# Editing an antibody against a Streptomyces DUF3562 protein

The target is a DUF3562 domain-containing protein from Streptomyces: MHGHKAPEETERDAVLTVAERLKAVYAGRCAPEEIDAAVATAYAALRDRPVRAFIPVLVERRVRRMLKGPAN

The starting antibody Fv, with heavy (HC) and light (LC) chains each numbered sequentially: VH: QVQLVQSGAEVKKPGSSVKVSCKASGGSFSVHAISWVRQAPGQGLEYLGWISPILGKTKYNEKFKGRVTITADKSTSTAYMELSSLRSEDTAVYYCARDSGQIPSFDGLIYWGQGTMVTVSS VL: DVVMTQSPLSLPVTLGQPASISCRSSQSLVLDNGKNLLYWFQQRPGQSPRRLIYKASNRDSGVPDRFSGSGSGTDFTLKISRVEAEDVGVYYCMQGLEWPYTFGQGTKLEIK

Here is the predicted structure of the unmutated complex.
Amino acid sequence: MHGHKAPEETERDAVLTVAERLKAVYAGRCAPEEIDAAVATAYAALRDRPVRAFIPVLVERRVRRMLKGPAN
Amino acid sequence: QVQLVQSGAEVKKPGSSVKVSCKASGGSFSVHAISWVRQAPGQGLEYLGWISPILGKTKYNEKFKGRVTITADKSTSTAYMELSSLRSEDTAVYYCARDSGQIPSFDGLIYWGQGTMVTVSS
Amino acid sequence: DVVMTQSPLSLPVTLGQPASISCRSSQSLVLDNGKNLLYWFQQRPGQSPRRLIYKASNRDSGVPDRFSGSGSGTDFTLKISRVEAEDVGVYYCMQGLEWPYTFGQGTKLEIK
């Protein structure tokens, strides 16, 4: 059947959705483009991961760690 | 060391299009946003747009009303900016620039290409 | 769009003396956590712009410590403690808060 997205395109769309949600979470603490940059970096760091099903979750987790929770 | 090398100067007629290339070396091309900024002779700087190659995401300054198209080719580490329907006021030096690469970072334009002069004249 | 206004537009300075450039934005550039999305660039004659200062007060690597940035909200200043011949050029501020990112009109620094 035609009409479904390629696995890579579906994965990237899910990562972009994570990015939009993180922009809302970090509103007032990060500019939107800072979030896009962090997401791009986290996504690239996972490029060689053999199991791809959890990439969006792992990207979000990595970005939250990069942006650090509350600073002392 | 990050280097951004741009294509050479162009002379164009009104109504035509120009496509400027920006080849990146040093570091991870697809991770960093590539921005395009122009400077008319004797004038200040104006932001055109940017692309994130890994995210496949672009953003454009609406001042240009869809005349700007920014693309990237990961296999050659090259970004492109195409400006269509050229007018004499589009005469400028066009720069590509890249962010710092530090996380969290999309905080400005730290690495700049050498600039490409585009002259639009009849 | 956020309007960035620089003053002065022309700045003749005696070699070895301090210089100060003002940049004002039409809206606040400070985030809730105190971060100011304001950047300073230097463009020497015939060269591409070079970033000097990011997020109002942080010097980029390789930028001499005679350059410093300060300010918050809508009012920002770039200072050069002792002007050297190599500092000749045009200085621009830029805001990175709201797309499209916008630059000040530039301040031309010259040795008098």
């Amino acid at each position: 059947m035609h009409g479904h997205k390629a696995p890579e395109e579906t994965e990237r769309d899910a990562v972009l959705t994570v990015a939009e949600r993180l922009k809302a979470v970090y509103a007032g603490r990060c500019a939107p483009e800072e979030i896009d940059a962090a997401v791009a970096t986290a996504y690239a760091a996972l490029r060689d991961r053999p199991v791809r099903a959890f990439i969006p979750v792992l990207v979000e987790r990595r970005v939250r760690r990069m942006l650090k929770g509350p600073a002392n | 060391q990050v280097q951004l090398v741009q294509s050479g100067a162009e002379v164009k007629k009104p109504g035509s299009s120009v496509k400027v290339s920006c080849k990146a070396s040093g570091g991870s091309f697809s991770v960093h946003a590539i921005s395009w900024v122009r400077q008319a002779p004797g004038q200040g700087l104006e932001y055109l747009g940017w692309i994130s190659p890994i995210l496949g995401k672009t953003k454009y300054n609406e001042k240009f009303k869809g005349r700007v198209t920014i693309t990237a080719d990961k296999s050659t580490s090259t970004a492109y900016m195409e400006l269509s329907s050229l007018r004499s006021e589009d005469t400028a030096v066009y720069y590509c620039a890249r962010d710092s690469g530090q996380i969290p970072s999309f905080d400005g334009l730290i690495y700049w290409g050498q600039g490409t002069m585009v002259t639009v004249s009849s | 769009d956020v309007v960035m206004t620089q003053s002065p537009l022309s700045l003749p300075v005696t070699l070895g003396q301090p210089a100060s450039i003002s940049c004002r934005s039409s809206q606040s550039l400070v985030l809730d956590n105190g971060k100011n999305l304001l950047y300073w660039f230097q463009q020497r004659p015939g060269q591409s712009p070079r970033r000097l200062i990011y997020k109002a007060s942080n010097r980029d690597s390789g930028v001499p410590d005679r350059f410093s940035g300060s300010g918050s909200g809508t009012d920002f200043t770039l200072k050069i403690s002792r002007v050297e011949a190599e500092d000749v050029g045009v200085y621009y501020c830029m805001q990175g808060l709201e797309w499209p990112y916008t630059f000040g009109q530039g301040t031309k620094l010259e040795i008098k």

All structures and binding outcomes here are computed predictions, untested by experiment.

## 1. LC L31P

Is LC L31P expected to raise or lower affinity? It is expected to lower it sharply. In CDR-L1, LC Leu31 rests against target loop residues Gly28 and Cys30, whereas the proline variant has no reliable pose. Proline may both remove that packing and distort the antibody loop. The starting design remains the parent sequence.

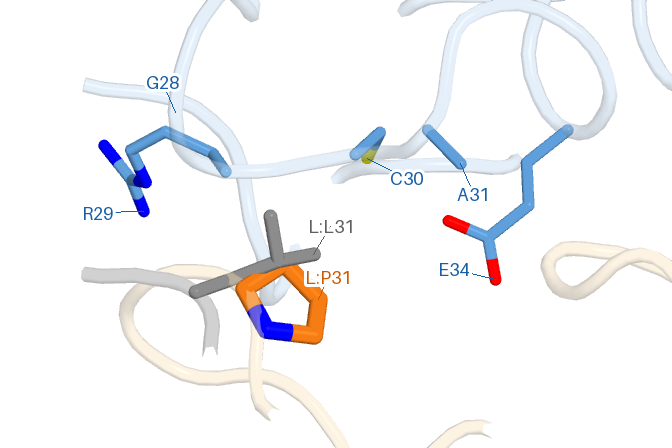
LC L31P, with the old side chain gray, the new one orange, and target Gly28, Arg29, Cys30, Ala31 and Glu34 blue. Throughout, dashed lines are the polar contacts of just the one model drawn; some don't hold up in repeat predictions, and the text doesn't count them.

## 2. HC K57L/LC L37M

Is HC K57L/LC L37M bad news for binding? No, it is predicted to be good news, and both edits join the parent sequence.

In CDR-H2, HC Lys57 forms salt bridges with target Glu20 and Asp36 but sits near the target's positive Lys23. Leucine trades these charge interactions for packing against target Leu16 and Asp36. In CDR-L1, LC Leu37 only grazes target Ala31, while the longer methionine reaches Glu34. HC Leu55 also gains target Val39. Better packing and less repulsion may outweigh the lost bridges, though neither edit is tested alone.

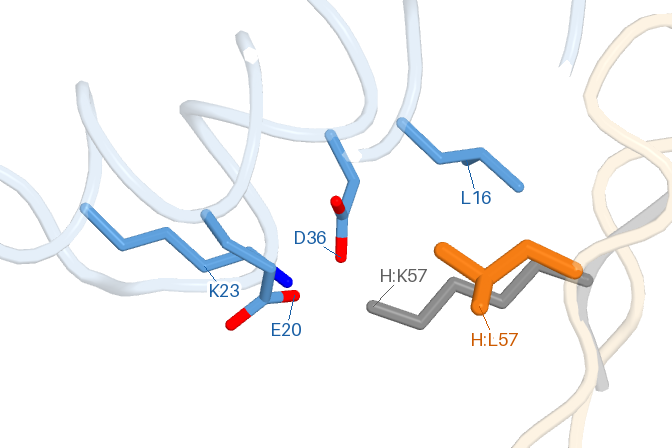
HC K57L beside target Leu16, Glu20, Lys23 and Asp36.

## 3. HC I103L/HC S105P/LC D32Y

Is HC I103L/HC S105P/LC D32Y affinity-enhancing, affinity-reducing or neutral? It is modelled as strongly reducing and is dropped.

In the parent sequence, CDR-H3's HC Ile103 meets target Thr41 and Met66, HC Ser105 brushes target Ala37, and LC Asp32 shares a backbone hydrogen bond with target Gly28. The variant cannot be placed with confidence, so the responsible edit is unclear.

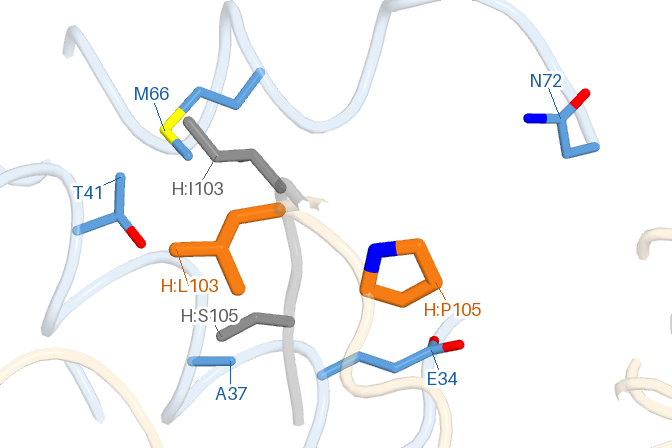
HC I103L/S105P with target Glu34, Ala37, Thr41, Met66 and Asn72.

## 4. HC I54F

Does HC I54F outperform the parent sequence? No, it is predicted to underperform, so isoleucine stays. HC Ile54 in CDR-H2 nestles against Ala40, Tyr43 and Ala44 on a target helix. Phenylalanine keeps only Ala44, suggesting that a flat ring fits this patch less well than a compact, branched side chain.

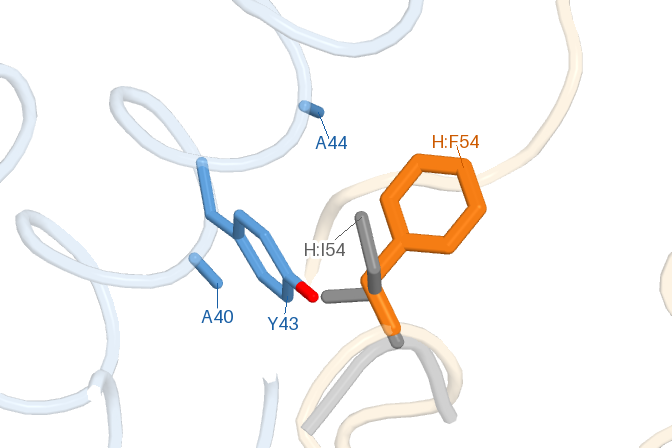
HC I54F against target Ala40, Tyr43 and Ala44.

## 5. HC I54W/P104I

How does HC I54W/P104I affect recognition of the target? Predicted recognition suffers, and neither edit is kept.

HC Trp54 retains target Tyr43 and Ala44 and reaches Arg47, but gives up Ala40. In CDR-H3, replacing HC Pro104 with isoleucine shifts its contact from target Ala38 to Met66. Both aromatic replacements for HC Ile54 lose target Ala40, which may matter, although the second edit clouds the comparison.

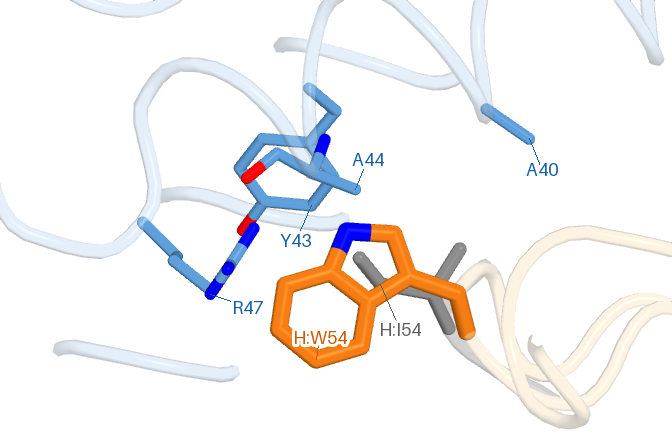
HC I54W with target Ala40, Tyr43, Ala44 and Arg47.

## 6. HC P104T/LC D32S/LC M37L

Should HC P104T/LC D32S/LC M37L enhance or reduce affinity? It is expected to reduce it, leaving the parent sequence unchanged.

HC Thr104 contacts target Met66 in place of Ala38. LC Ser32 keeps the backbone bond to target Gly28 and adds a side-chain hydrogen bond, but neither it nor LC Leu31 now packs against that glycine. Restoring LC Leu37 loosens the contact with target Glu34. Weaker light-chain packing is a plausible cause.

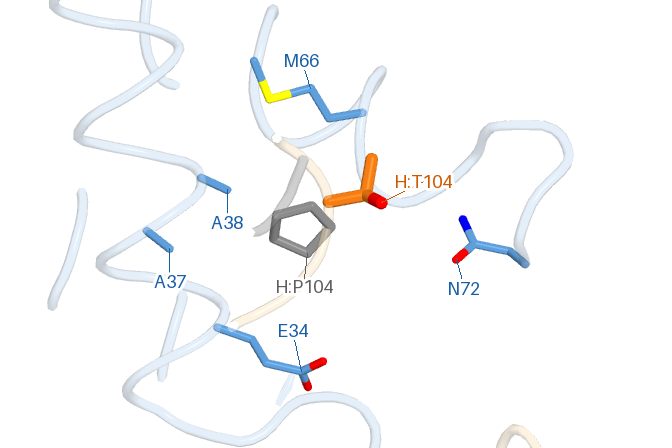
HC P104T near target Glu34, Ala37, Ala38, Met66 and Asn72.

## 7. HC S30D

Does HC S30D spell trouble for binding? No, predicted binding improves, and the edit is carried forward. HC Ser30 in CDR-H1 has no lasting contact with the target, while aspartate forms a salt bridge with target Arg47. As this is the only edit, the new charge pair is the likely explanation.

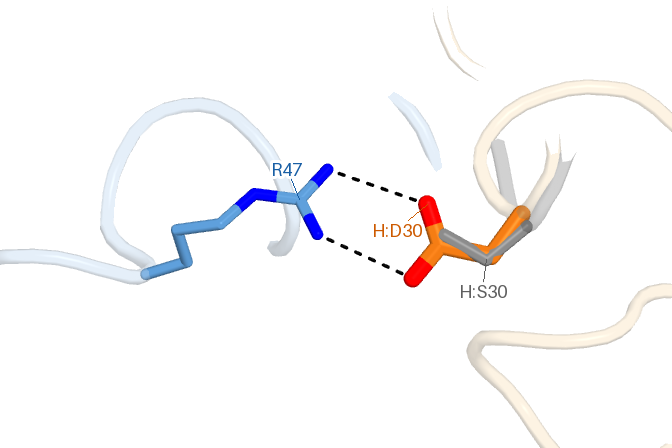
HC S30D beside target Arg47.

## 8. HC G56D/P104T/S105G

Does HC G56D/P104T/S105G count as enhancing, reducing or neutral for affinity? It is computed to be enhancing and becomes the parent sequence.

In CDR-H2, HC Gly56 hardly reaches target Arg12, whereas aspartate lies against it, offering a complementary charge without a salt bridge. In CDR-H3, HC Thr104 loses proline's faint contact with target Met66, and HC Gly105 skims target Ala37 and Ala38 where serine had no stable partner. The contact with target Arg12 may help, but so might a more flexible loop.

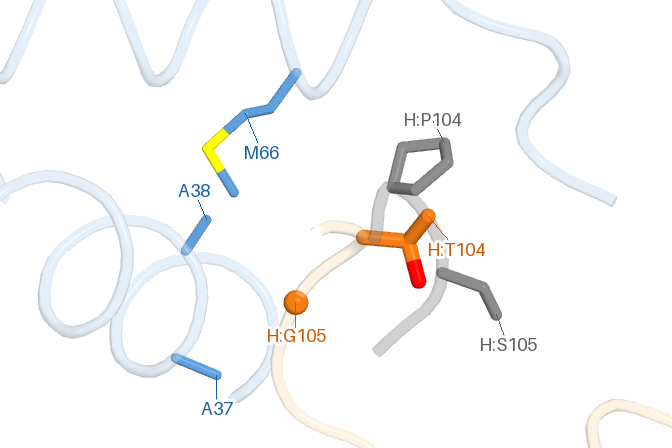
HC P104T/S105G with target Ala37, Ala38 and Met66.

## 9. HC L55Y/LC L31D/LC N58R

Is it fair to say that HC L55Y/LC L31D/LC N58R beats the parent sequence? No, its predicted binding is far worse, and it is discarded.

HC Leu55 normally sits among hydrophobic target residues Leu16, Val39 and Ala40. LC Leu31 lies along target Gly28 to Cys30, and LC Asn58 in CDR-L2 grazes target Asn72. No dependable pose emerges for the variant. Tyrosine might crowd its patch, or aspartate might be too polar to replace leucine's packing.

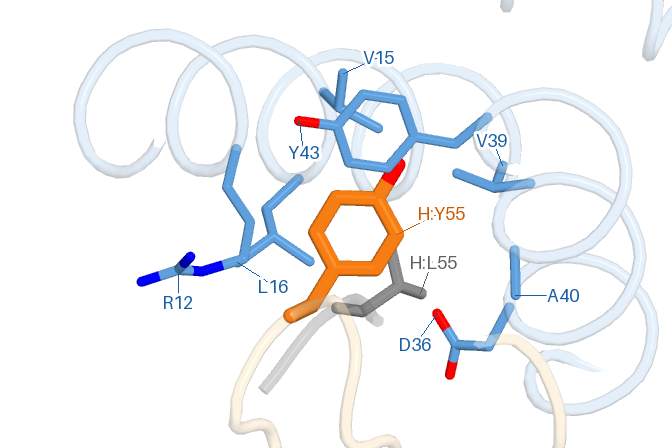
HC L55Y laid onto the parent sequence's pose, with target residues including Leu16, Val39, Ala40 and Tyr43.

## 10. HC K59E/Q102R

What does HC K59E/Q102R do to recognition? Modelled recognition suffers badly, so the parent sequence stands.

HC Lys59 in CDR-H2 forms a salt bridge with target Glu33; glutamate loses it, probably being repelled. In CDR-H3, HC Gln102 brushes target Thr41, but arginine finds no consistent partner. LC Asn33 and LC Lys35 also lose their hydrogen bonds to the backbone of target Arg29, so the disturbance extends to the other chain.

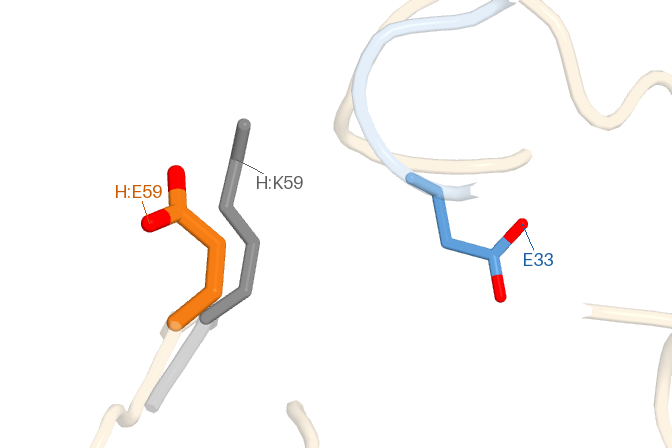
HC K59E beside target Glu33.

## 11. HC D30W/W50Y

Is HC D30W/W50Y expected to strengthen or weaken binding? It is expected to weaken it greatly and is not retained.

HC Trp30 gives up aspartate's salt bridge with target Arg47. In CDR-H2, HC Trp50 covers target Glu33 and Asp36; the smaller tyrosine adds a hydrogen bond to the former but loses the latter. The new bond apparently cannot offset these losses.

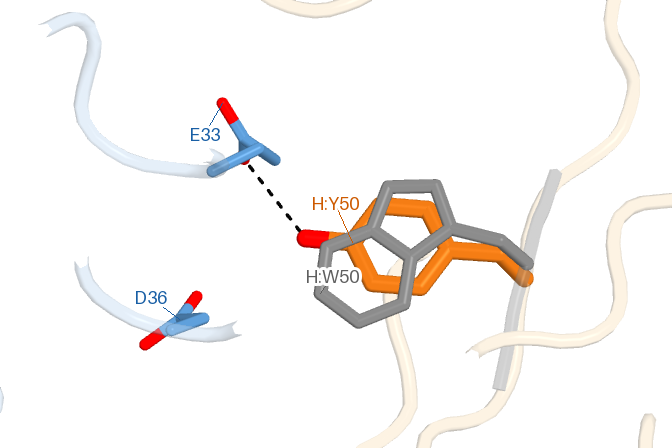
HC W50Y with target Glu33 and Asp36.

## 12. HC I54L/L57F

Is HC I54L/L57F bad news for binding? Yes, very bad by prediction, and both edits are dropped.

Beforehand, HC Ile54 contacts target Ala40, Tyr43 and Ala44, and HC Leu57 contacts target Asp36. Afterwards there is no trustworthy pose to inspect. Both replacements are hydrophobic, which suggests that shape matters here as well.

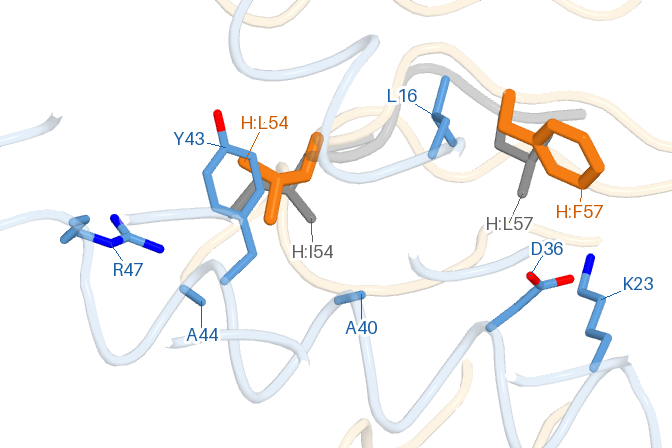
HC I54L/L57F among target residues including Leu16, Asp36, Ala40, Tyr43 and Ala44.

## 13. LC L97V

How should LC L97V be classed: affinity-enhancing, affinity-reducing or neutral? It is predicted to be reducing, so leucine stays.

LC Leu97 in CDR-L3 lightly touches target Ala31 and Pro32, and the shorter valine brushes only Ala31. LC Leu31 also loses its packing against target Gly28. The direct contacts explain little, so the effect may be indirect.

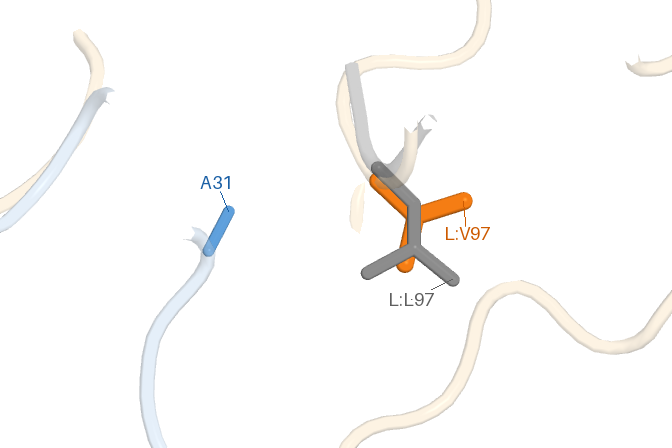
LC L97V near target Ala31.

## 14. HC S52I/LC Y101H

Does HC S52I/LC Y101H bind better than the parent sequence? Yes, it is predicted to, and both edits are adopted.

HC Ser52 in CDR-H2 scarcely meets target Ala40, while isoleucine presses against target Asp36. In CDR-L3, LC His101 keeps tyrosine's packing against target Glu33 but loses its hydrogen bond. HC Val31, Leu55 and Leu57 gain contacts with target Ala40, Tyr43 and Leu16, respectively. A snugger heavy chain may explain the gain, which belongs to the pair of edits.

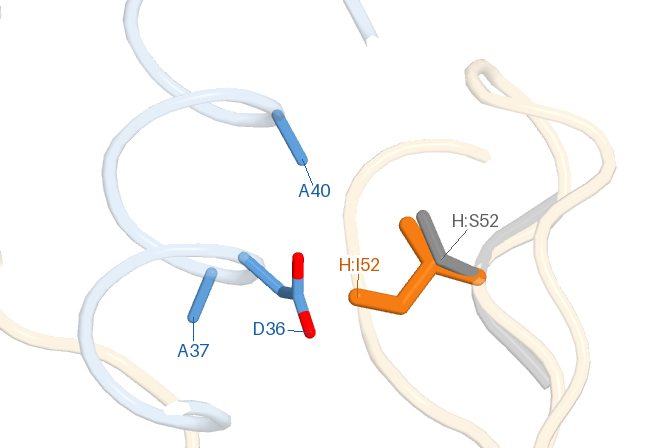
HC S52I with target Asp36, Ala37 and Ala40.

## 15. HC I52V/T104V/G105A

How does recognition respond to HC I52V/T104V/G105A? It is computed to decline, and the variant is set aside.

HC Val52 loses isoleucine's contact with target Asp36 and only skims Ala40. HC Val104, like threonine, grazes target Glu34, adding a faint touch on Leu67. HC Ala105 loses glycine's slight contact with target Ala37. Shortening HC Ile52 is a plausible cause, though it is not isolated.

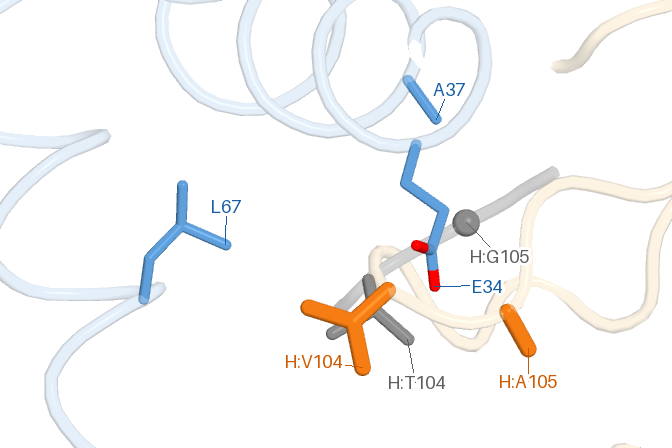
HC T104V/G105A near target Glu34, Ala37 and Leu67.

## 16. HC L55P/F106R

Should affinity rise or fall with HC L55P/F106R? It is expected to fall steeply, and neither edit is kept.

HC Pro55 retains target Ala40 and Tyr43 but loses Leu16 and Val39. In CDR-H3, HC Phe106 lies against target Glu33, whereas arginine meets Ala37. HC Val31 and Ile54 also lose helix contacts. New backbone hydrogen bonds from HC Pro55 and Asp56 to target Arg12, plus some packing elsewhere, seem insufficient to compensate.

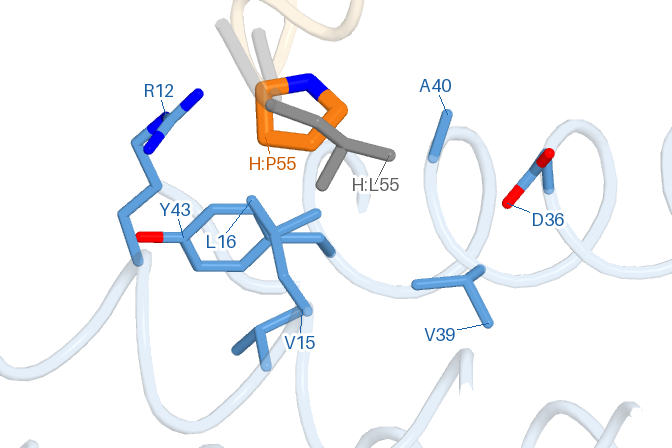
HC L55P among target residues including Arg12, Leu16, Val39, Ala40 and Tyr43.

## What this target wants

The best design is variant 14, carrying HC S30D/S52I/G56D/K57L/P104T/S105G and LC L37M/Y101H. Its interface is confidently modelled, and its predicted binding is far better than the starting design's.

Its sequence: VH: QVQLVQSGAEVKKPGSSVKVSCKASGGSFDVHAISWVRQAPGQGLEYLGWIIPILDLTKYNEKFKGRVTITADKSTSTAYMELSSLRSEDTAVYYCARDSGQITGFDGLIYWGQGTMVTVSS VL: DVVMTQSPLSLPVTLGQPASISCRSSQSLVLDNGKNMLYWFQQRPGQSPRRLIYKASNRDSGVPDRFSGSGSGTDFTLKISRVEAEDVGVYYCMQGLEWPHTFGQGTKLEIK

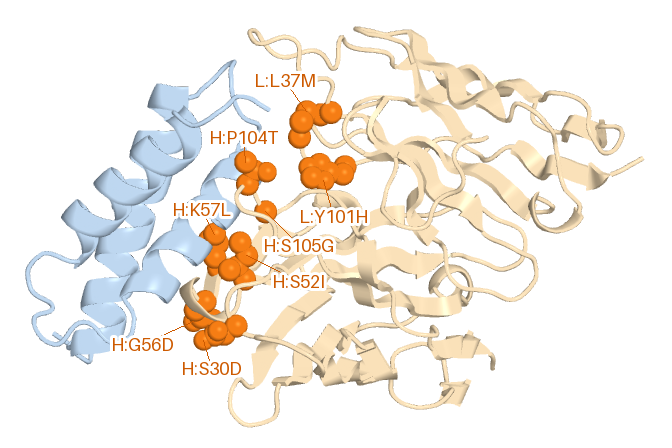
The final complex, with the target pale blue, the binder pale orange and side chains that differ from the start as orange spheres.

The predictions favor aliphatic side chains against the target's helices: HC Ile52, Ile54, Leu55 and Leu57 together cover target Leu16, Asp36, Val39, Ala40, Tyr43 and Ala44. Around them, they favor complementary charges, with HC Asp30 facing target Arg47, HC Lys59 facing target Glu33 and possibly HC Asp56 beside target Arg12. LC Lys35 and Lys55 pair with target Glu34 but are never varied.

The preferred design also sets the rings of HC Trp50, HC Phe106 and LC His101 around target Glu33, LC Met37 against target Glu34, and LC Leu31 along the target loop at Gly28.

The clearest things to avoid, each predicted to hurt alone, are HC I54F, LC L31P and LC L97V. Combined edits also argue, less directly, against other replacements for HC Ile54 or Leu55, shortening HC Ile52, and breaking the salt bridges of HC Asp30 or Lys59.